# Reshaping a minibinder for a DinB family protein

The target is a DinB family protein from Hymenobacter.

Target sequence: MFSDSLTSRAGIPEALQRLEEMVSLLNTHFLSFSPTELEEASAPGKWSRKQLLGHLLDSAANNHRRFVLCQTEDGPHRMVAYQQDDWVRLGAYQATPAADLLTFWTLYNQQLMRLIAQIPAEALSNQVIFENGYTVTLGWLIEDYAMHLEHHVRQILQQ

Starting binder: MRELTEREKRKIAFEEAVEELGLDPDDSNNFFPLLEAFLAKGYTEKEFKQEYYDATDGNAAPWQ

Folding the sequences together gives this model.
Amino acid sequence: MFSDSLTSRAGIPEALQRLEEMVSLLNTHFLSFSPTELEEASAPGKWSRKQLLGHLLDSAANNHRRFVLCQTEDGPHRMVAYQQDDWVRLGAYQATPAADLLTFWTLYNQQLMRLIAQIPAEALSNQVIFENGYTVTLGWLIEDYAMHLEHHVRQILQQ
Amino acid sequence: MRELTEREKRKIAFEEAVEELGLDPDDSNNFFPLLEAFLAKGYTEKEFKQEYYDATDGNAAPWQ
Repeated sequence: MFSDSLTSRAGIPEALQRLEEMVSLLNTHFLSFSPTELEEASAPGKWSRKQLLGHLLDSAANNHRRFVLCQTEDGPHRMVAYQQDDWVRLGAYQATPAADLLTFWTLYNQQLMRLIAQIPAEALSNQVIFENGYTVTLGWLIEDYAMHLEHHVRQILQQ
Repeated sequence: MRELTEREKRKIAFEEAVEELGLDPDDSNNFFPLLEAFLAKGYTEKEFKQEYYDATDGNAAPWQ
């Protein structure tokens, strides 16, 4: 029963629509925050709005590689996690103009949506293996990317 | 006792999955077992991810 939600073949159009909607939503609202609101931590030890957007850039970069490698590698793709706090700390996002971050994030995700739209249906069942041995598909990973992006877009906007 | 909101019901279902399995949500190895238990309660993966991300602040899903 739950496996249908994890392996849905109809989920790619929904994922693309979700990505498009979230890109539009953030573009509508992000620059209406003041510089202080964009750069202040949401709580002690937590990321600012700009750092959250930077994290979404890091997520785009890491998943971009996975979407390609799942289609080119012989056999299942072995997924590697990354050190998210280190990436944000080293990414210079707080020092970057907010409009530049938003533009880069927007254009990168628009390119990822083009890439996703061209993936042949048979490739969506290509396997991805997590470090702990759990196996999902490329289709699942694309849906997961869109959901994670939506989570953080809504986090940015509701603070 | 007042009627629970749909969000409160989802949060309770997430907490029940954690307790039933005895799995720490802050350990990313537990993402999929907790998801499976949550789905069995009649909720969706989207609802699970919302509760999981709220409970762990996103830290427990290092691939994303």

Every structure and binding outcome here comes from prediction rather than measurement.

## Design 1: D57K

Is the D57K variant predicted to bind better than the starting sequence, our initial template?

Result: No, it is predicted to be comparable. In the binder's C-terminal loop, Asp57 forms a salt bridge with target Lys46, whereas Lys57 finds no lasting partner. The bridge appears dispensable, and the template stays unchanged.

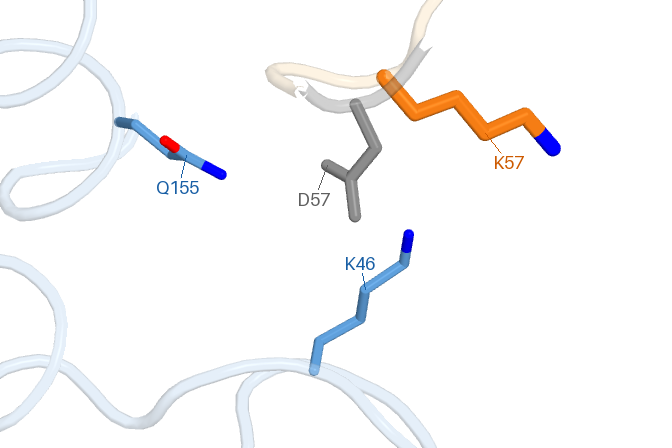
D57K, with the old side chain in gray, the new one in orange, and target Lys46 and Gln155 in blue. Dashes in these pictures mark polar contacts in a single prediction; the discussion ignores those that don't recur across predictions.

## Design 2: Y53F and G58T

Should Y53F and G58T go into the template?

Result: No, they are predicted to undermine binding. Binder Tyr53, in helix 3, rests against target His148 and His151, while Gly58 in the loop has no stable contact. The variant cannot be placed reliably on the target, so its contacts cannot show which replacement is responsible.

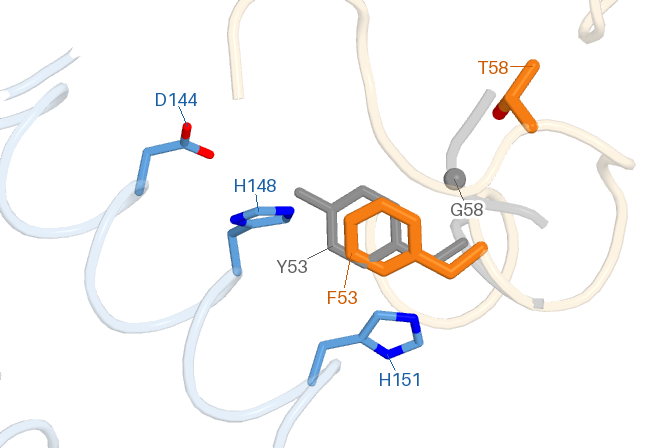
Y53F and G58T with target Asp144, His148 and His151.

## Design 3: D57S and P62G

Does binding get better or worse with D57S and P62G?

Result: Most likely neither, according to the prediction, so the template stands. Ser57 gives up the salt bridge and only grazes target Lys46 and Gln155. Further along the loop, Gly62 loses proline's packing against target Ala81 but keeps the backbone hydrogen bonds to Tyr82 and Gln84. Extra packing by binder Trp63 may offset the losses.

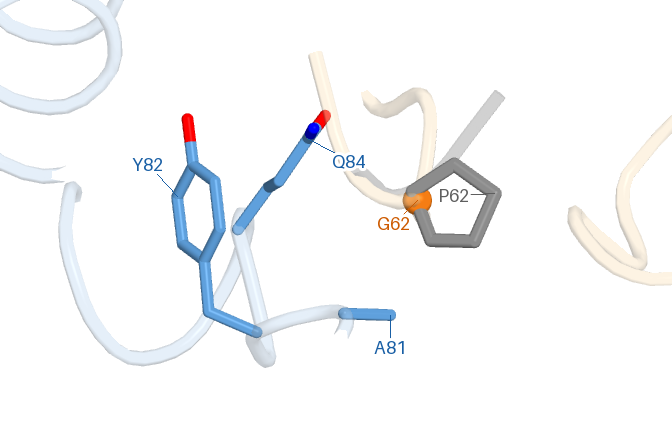
P62G with target Ala81, Tyr82 and Gln84.

## Design 4: Q64E

Is the Q64E variant predicted to be the better binder?

Result: Yes, it is predicted better and becomes the template. Like glutamine, glutamate at the binder's C-terminus makes backbone hydrogen bonds to target Ser59 and Tyr82 and lies against His148. It loses a hydrogen bond to target Asp144 and presses a negative charge against that acid. This would normally be unfavorable, so the contacts do not explain the gain.

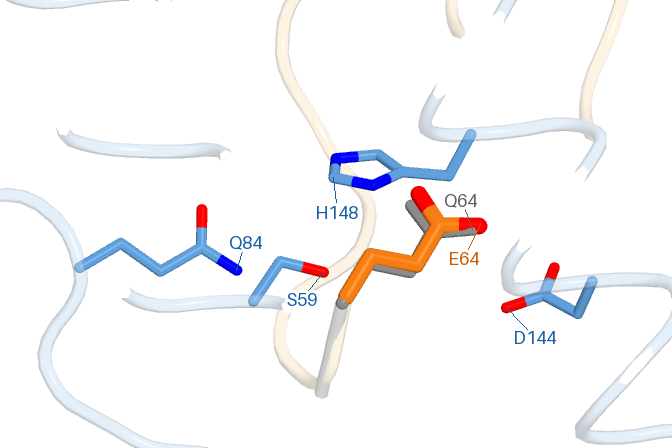
Q64E with target Ser59, Gln84, Asp144 and His148.

## Design 5: A60P and W63Y

Should A60P and W63Y be carried forward?

Result: No, the pair is expected to weaken binding. In the loop, Ala60 hardly reaches the target, while Pro60 settles against its Trp47 and His55. Tyr63 keeps tryptophan's packing partners, including target Met79 and Phe130, but loses the backbone hydrogen bond to Arg66. Binder Gly58 and Pro62 also lose backbone bonds, suggesting a less well seated loop, though either replacement could be the cause.

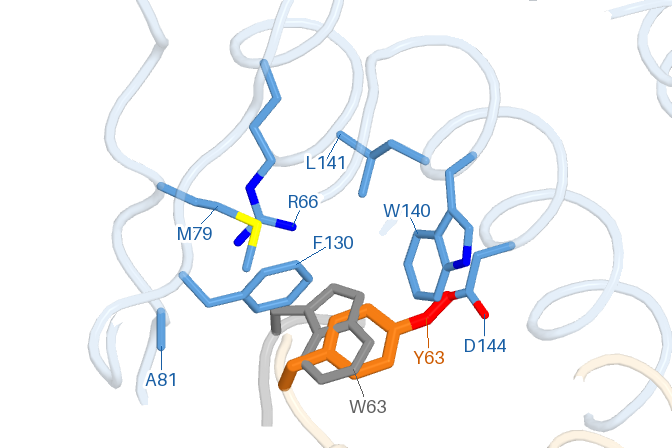
W63Y with target residues including Arg66, Met79, Phe130 and Trp140.

## Design 6: E45R and A60P

Does binding improve or decline with E45R and A60P?

Result: It is predicted to improve greatly, and both replacements join the template. In helix 3, Glu45 hydrogen-bonds to target Trp140. Arg45 bonds to that residue's backbone, lies along Trp140 and Met147, and adds a salt bridge to target Glu143.

Pro60 turns alanine's glancing contacts into packing against target Trp47, His55 and His152. Charge pairing and a stiffer, snugger loop may both contribute. Since proline is tolerated here, W63Y becomes the likelier culprit in Design 5.

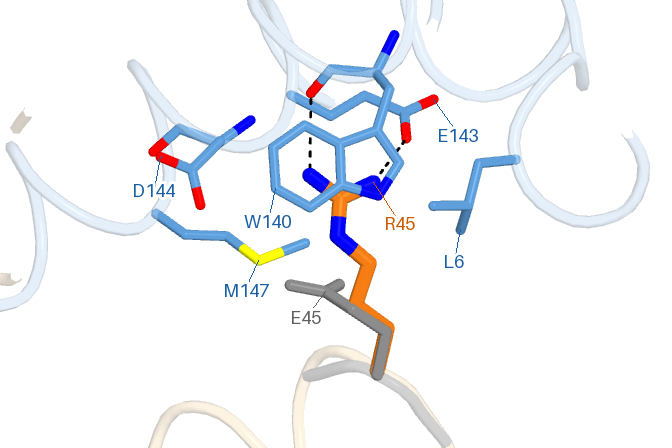
E45R, with the old binder overlaid on the new pose, near target Trp140, Glu143, Asp144 and Met147.

## Design 7: K46Y and A61L

Are K46Y and A61L predicted to make a better binder?

Result: Yes, the variant is predicted better and takes over as the template. The binder's Lys46, in helix 3, sits near another positive charge, target Arg18. Tyr46 removes that repulsion, packs against target Arg18, Met147 and Glu150, and hydrogen-bonds to Glu150. In the loop, Leu61 simply keeps alanine's backbone bond to target Gln84. The contacts point toward the tyrosine, but neither replacement is tested alone.

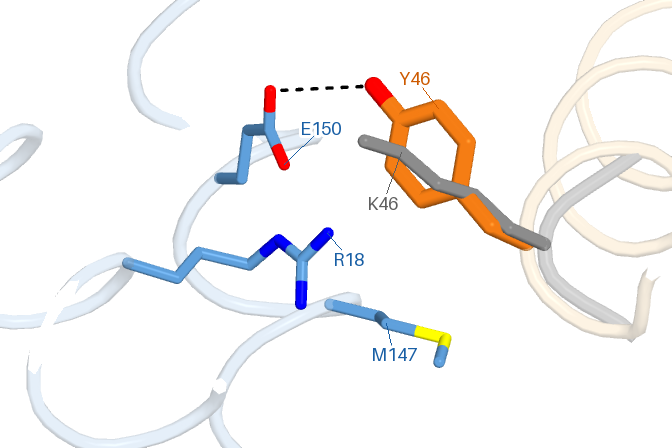
K46Y with target Arg18, Met147 and Glu150.

## Design 8: D57Y and W63L

Do D57Y and W63L belong in the template?

Result: No, predicted binding falls sharply. Tyr57 touches target Lys46 but loses aspartate's salt bridge and backbone bond to it. Leu63 keeps tryptophan's contacts with target Arg66 and Phe130 while trading Met79 for Trp140. Position 57 has already tolerated lysine and serine, so losing the large ring at 63 is a plausible cause, though a bulky Tyr57 could also hurt.

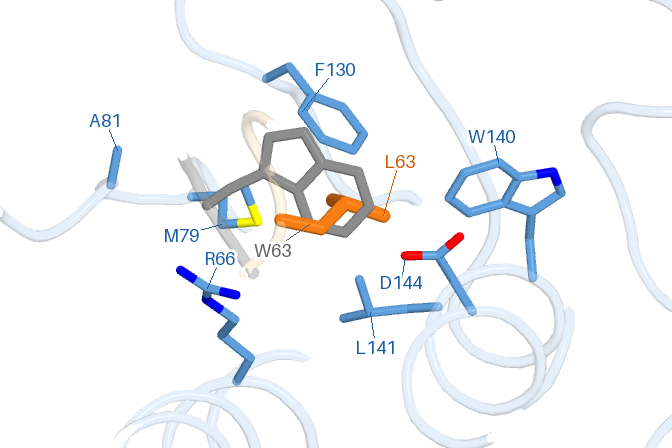
W63L with target residues including Arg66, Met79, Phe130 and Trp140.

## Design 9: R45E and E64K

Which way does binding move with R45E and E64K?

Result: It is predicted to get far worse, and neither is kept. Returning to Glu45 in helix 3 removes the salt bridge to target Glu143. At the C-terminus, Lys64 turns the like-charge pairing with target Asp144 into a salt bridge, yet binder residues 57 to 59 lose hydrogen bonds to the target. An attractive new charge pair does not guarantee a better design.

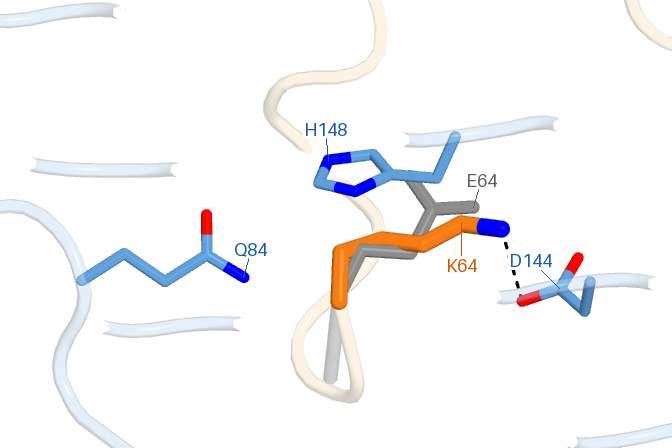
E64K with target Gln84, Asp144 and His148.

## Design 10: E64F

Is the E64F variant predicted to outdo the template?

Result: No, it is predicted far worse, so Glu64 stays. Phe64 retains the backbone bonds to target Ser59 and Tyr82 and rests on Asp144 and His148 without charge repulsion. However, binder Gly58 and Pro62 lose backbone bonds, and Pro60 loses target His152. The terminal side chain may influence how the whole loop sits.

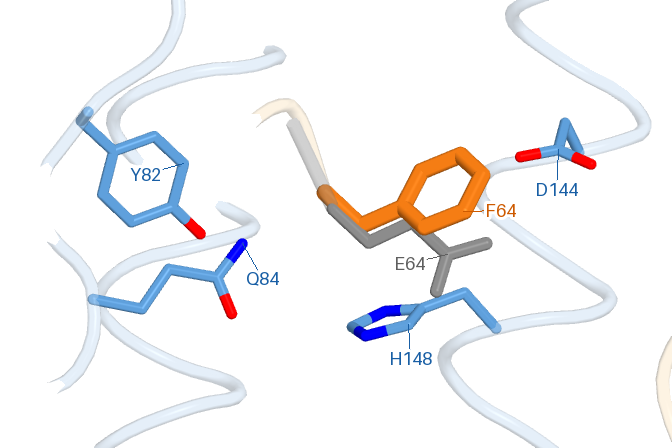
E64F with target Tyr82, Gln84, Asp144 and His148.

## Design 11: L61W and E64G

Should L61W and E64G be adopted?

Result: No, they are expected to undermine binding severely. Trp61 keeps leucine's backbone bond to target Gln84, and adds hydrogen bonds to Asp144 and packing against Met147, His148 and His151. Gly64 loses glutamate's contact with target His148 and swaps a backbone bond from Tyr82 to Asn63. Losing Glu64 may outweigh the new contacts, or the tryptophan may itself disturb the loop.

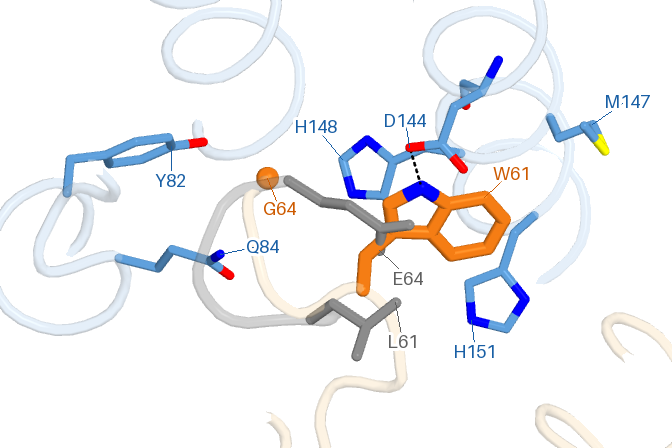
L61W and E64G with target Tyr82, Gln84, Asp144, Met147, His148 and His151.

## Design 12: K49V

Does K49V strengthen or weaken binding?

Result: Most likely neither, as predicted binding is about the same, and the template keeps Lys49. This helix 3 lysine forms a salt bridge with target Asp144, whereas valine leans on Met147. Either the hydrophobic contact compensates or the bridge contributes little.

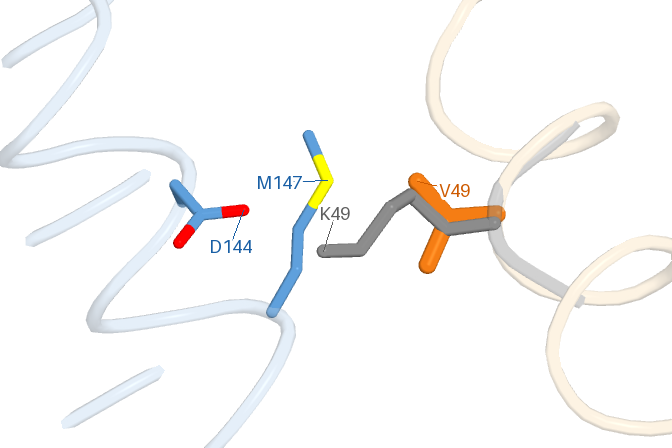
K49V with target Asp144 and Met147.

## Design 13: F32M and G58E

Is the variant with F32M and G58E predicted to bind better?

Result: No, it is predicted worse and is set aside. In helix 2, Phe32 covers a hydrophobic patch formed by target Phe130, Tyr134, Val136 and Trp140. Methionine reaches only Tyr134 and Trp140. In the loop, Glu58 adds packing against target His151 but loses glycine's backbone bond to Gln155. Either loss could account for the decline.

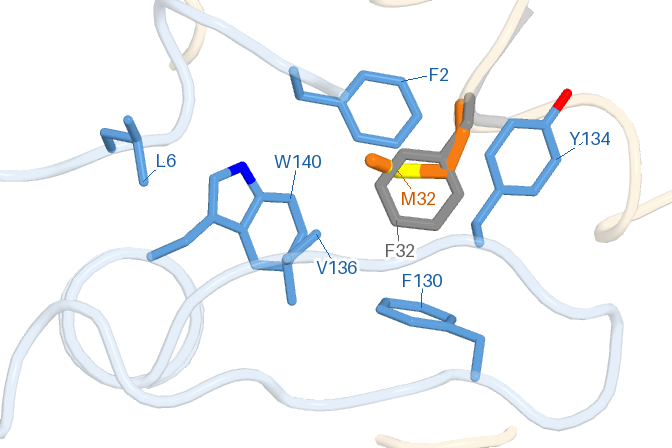
F32M with target residues including Phe130, Tyr134, Val136 and Trp140.

## Design 14: Y53K

Should Y53K go into the template?

Result: No, it is predicted to weaken binding. Both tyrosine and lysine reach from helix 3 to target His151, so the partner is unchanged. A flat, rigid ring may simply suit the histidine better than a flexible, charged chain does.

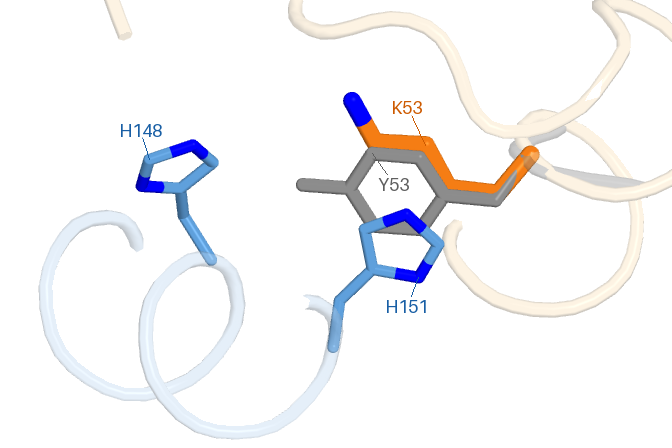
Y53K with target His148 and His151.

## Design 15: Y53F and P60A

Does binding get better or worse with Y53F and P60A?

Result: Much worse, by prediction, and the template stands. Phe53 keeps tyrosine's contact with target His151 and adds His148. Ala60 loses all of proline's packing against target Trp47, His55, Gln84 and His152, and binder residues 57 to 59 lose hydrogen bonds. This suggests that proline anchors the loop, although Y53F also features in the decline of Design 2 and may share the blame.

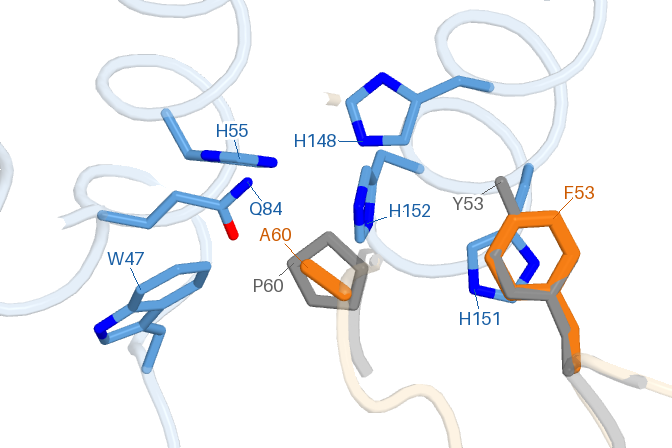
Y53F and P60A with target Trp47, His55, Gln84, His148, His151 and His152.

## Design 16: Y53R and P62Q

Are Y53R and P62Q predicted to improve on the template?

Result: No, the pair is predicted worse and is dropped. Arg53 still meets target His151, and Gln62 keeps proline's backbone bond to target Gln84 while adding contact with Ala81. These contacts offer no clear explanation, though the outcome echoes that of lysine at position 53.

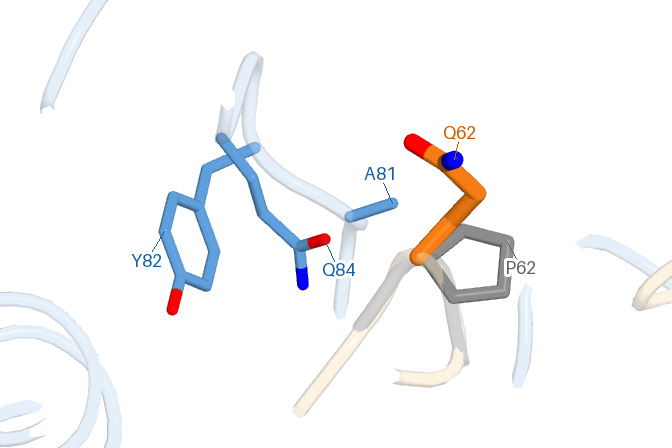
P62Q with target Ala81, Tyr82 and Gln84.

## Design 17: L39A and R45E

Should L39A and R45E be kept?

Result: No, they are expected to reduce binding. In helix 2, Leu39 has no consistent partner, while Ala39 touches target Leu6. Glu45 stays against target Trp140 but exchanges arginine's salt bridge to Glu143 for a like-charge encounter with Asp144. Together with Designs 6 and 9, this suggests that the acidic patch prefers a positive partner, though position 45 never changes alone.

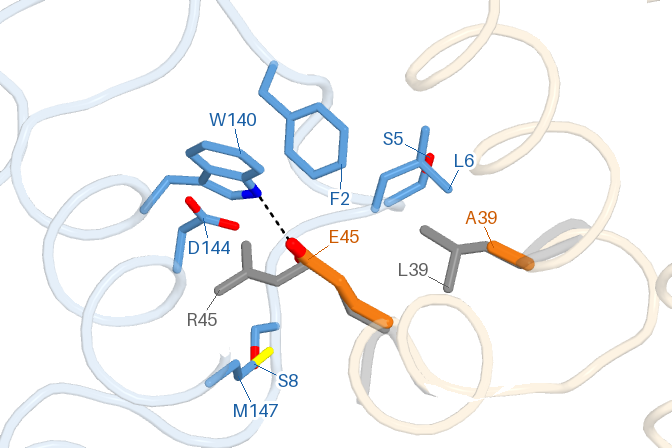
L39A and R45E with target residues including Leu6, Trp140, Asp144 and Met147.

## The final design: E45R, K46Y, A60P, A61L and Q64E

The best overall is Design 7, which carries these five replacements. It is predicted to bind far better than the starting sequence, and its interface is modelled with confidence.

Final binder: MRELTEREKRKIAFEEAVEELGLDPDDSNNFFPLLEAFLAKGYTRYEFKQEYYDATDGNPLPWE

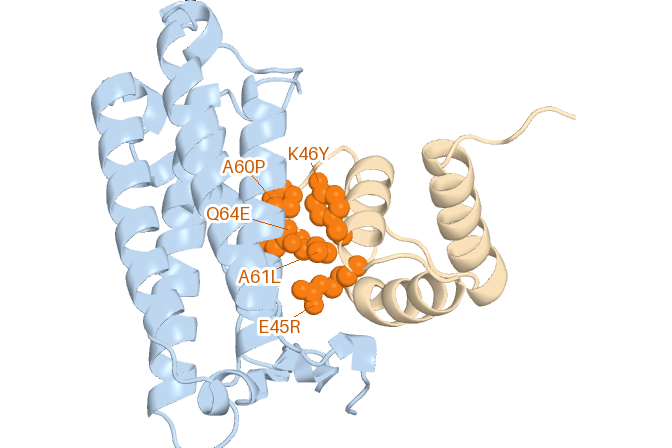
The final complex, with the target in pale blue, the binder in pale orange, and side chains that differ from the start as orange spheres.

## What this target wants from a binder

On the binder's helices, the predictions favor aromatic side chains and a well-placed positive charge. Phe32 covers the target's hydrophobic patch around Phe130 and Trp140, Tyr46 lies against target Arg18, Met147 and Glu150, and Tyr53 meets target His151. Binder Arg45 pairs with target Glu143.

In the loop, they favor a compact, rigid Pro60 against target Trp47 and His55, a large aromatic Trp63 against target Met79 and Phe130, and backbone hydrogen bonds from residues such as Gly58. Position 64 does best with glutamate, despite the nearby target Asp144. Among these preferences, only those at 53 and 64 rest on single replacements, and the others are inferred from pairs.

The predictions argue against an acid at binder position 45, long basic side chains at 53, smaller residues at 63, and trading Glu64 for phenylalanine or, probably, lysine or glycine. The salt bridges from binder Lys49 and Asp57 appear replaceable. Several of the poorest designs gain a contact in one place while loosening the loop in another, so the predictions favor replacements that keep the whole loop seated.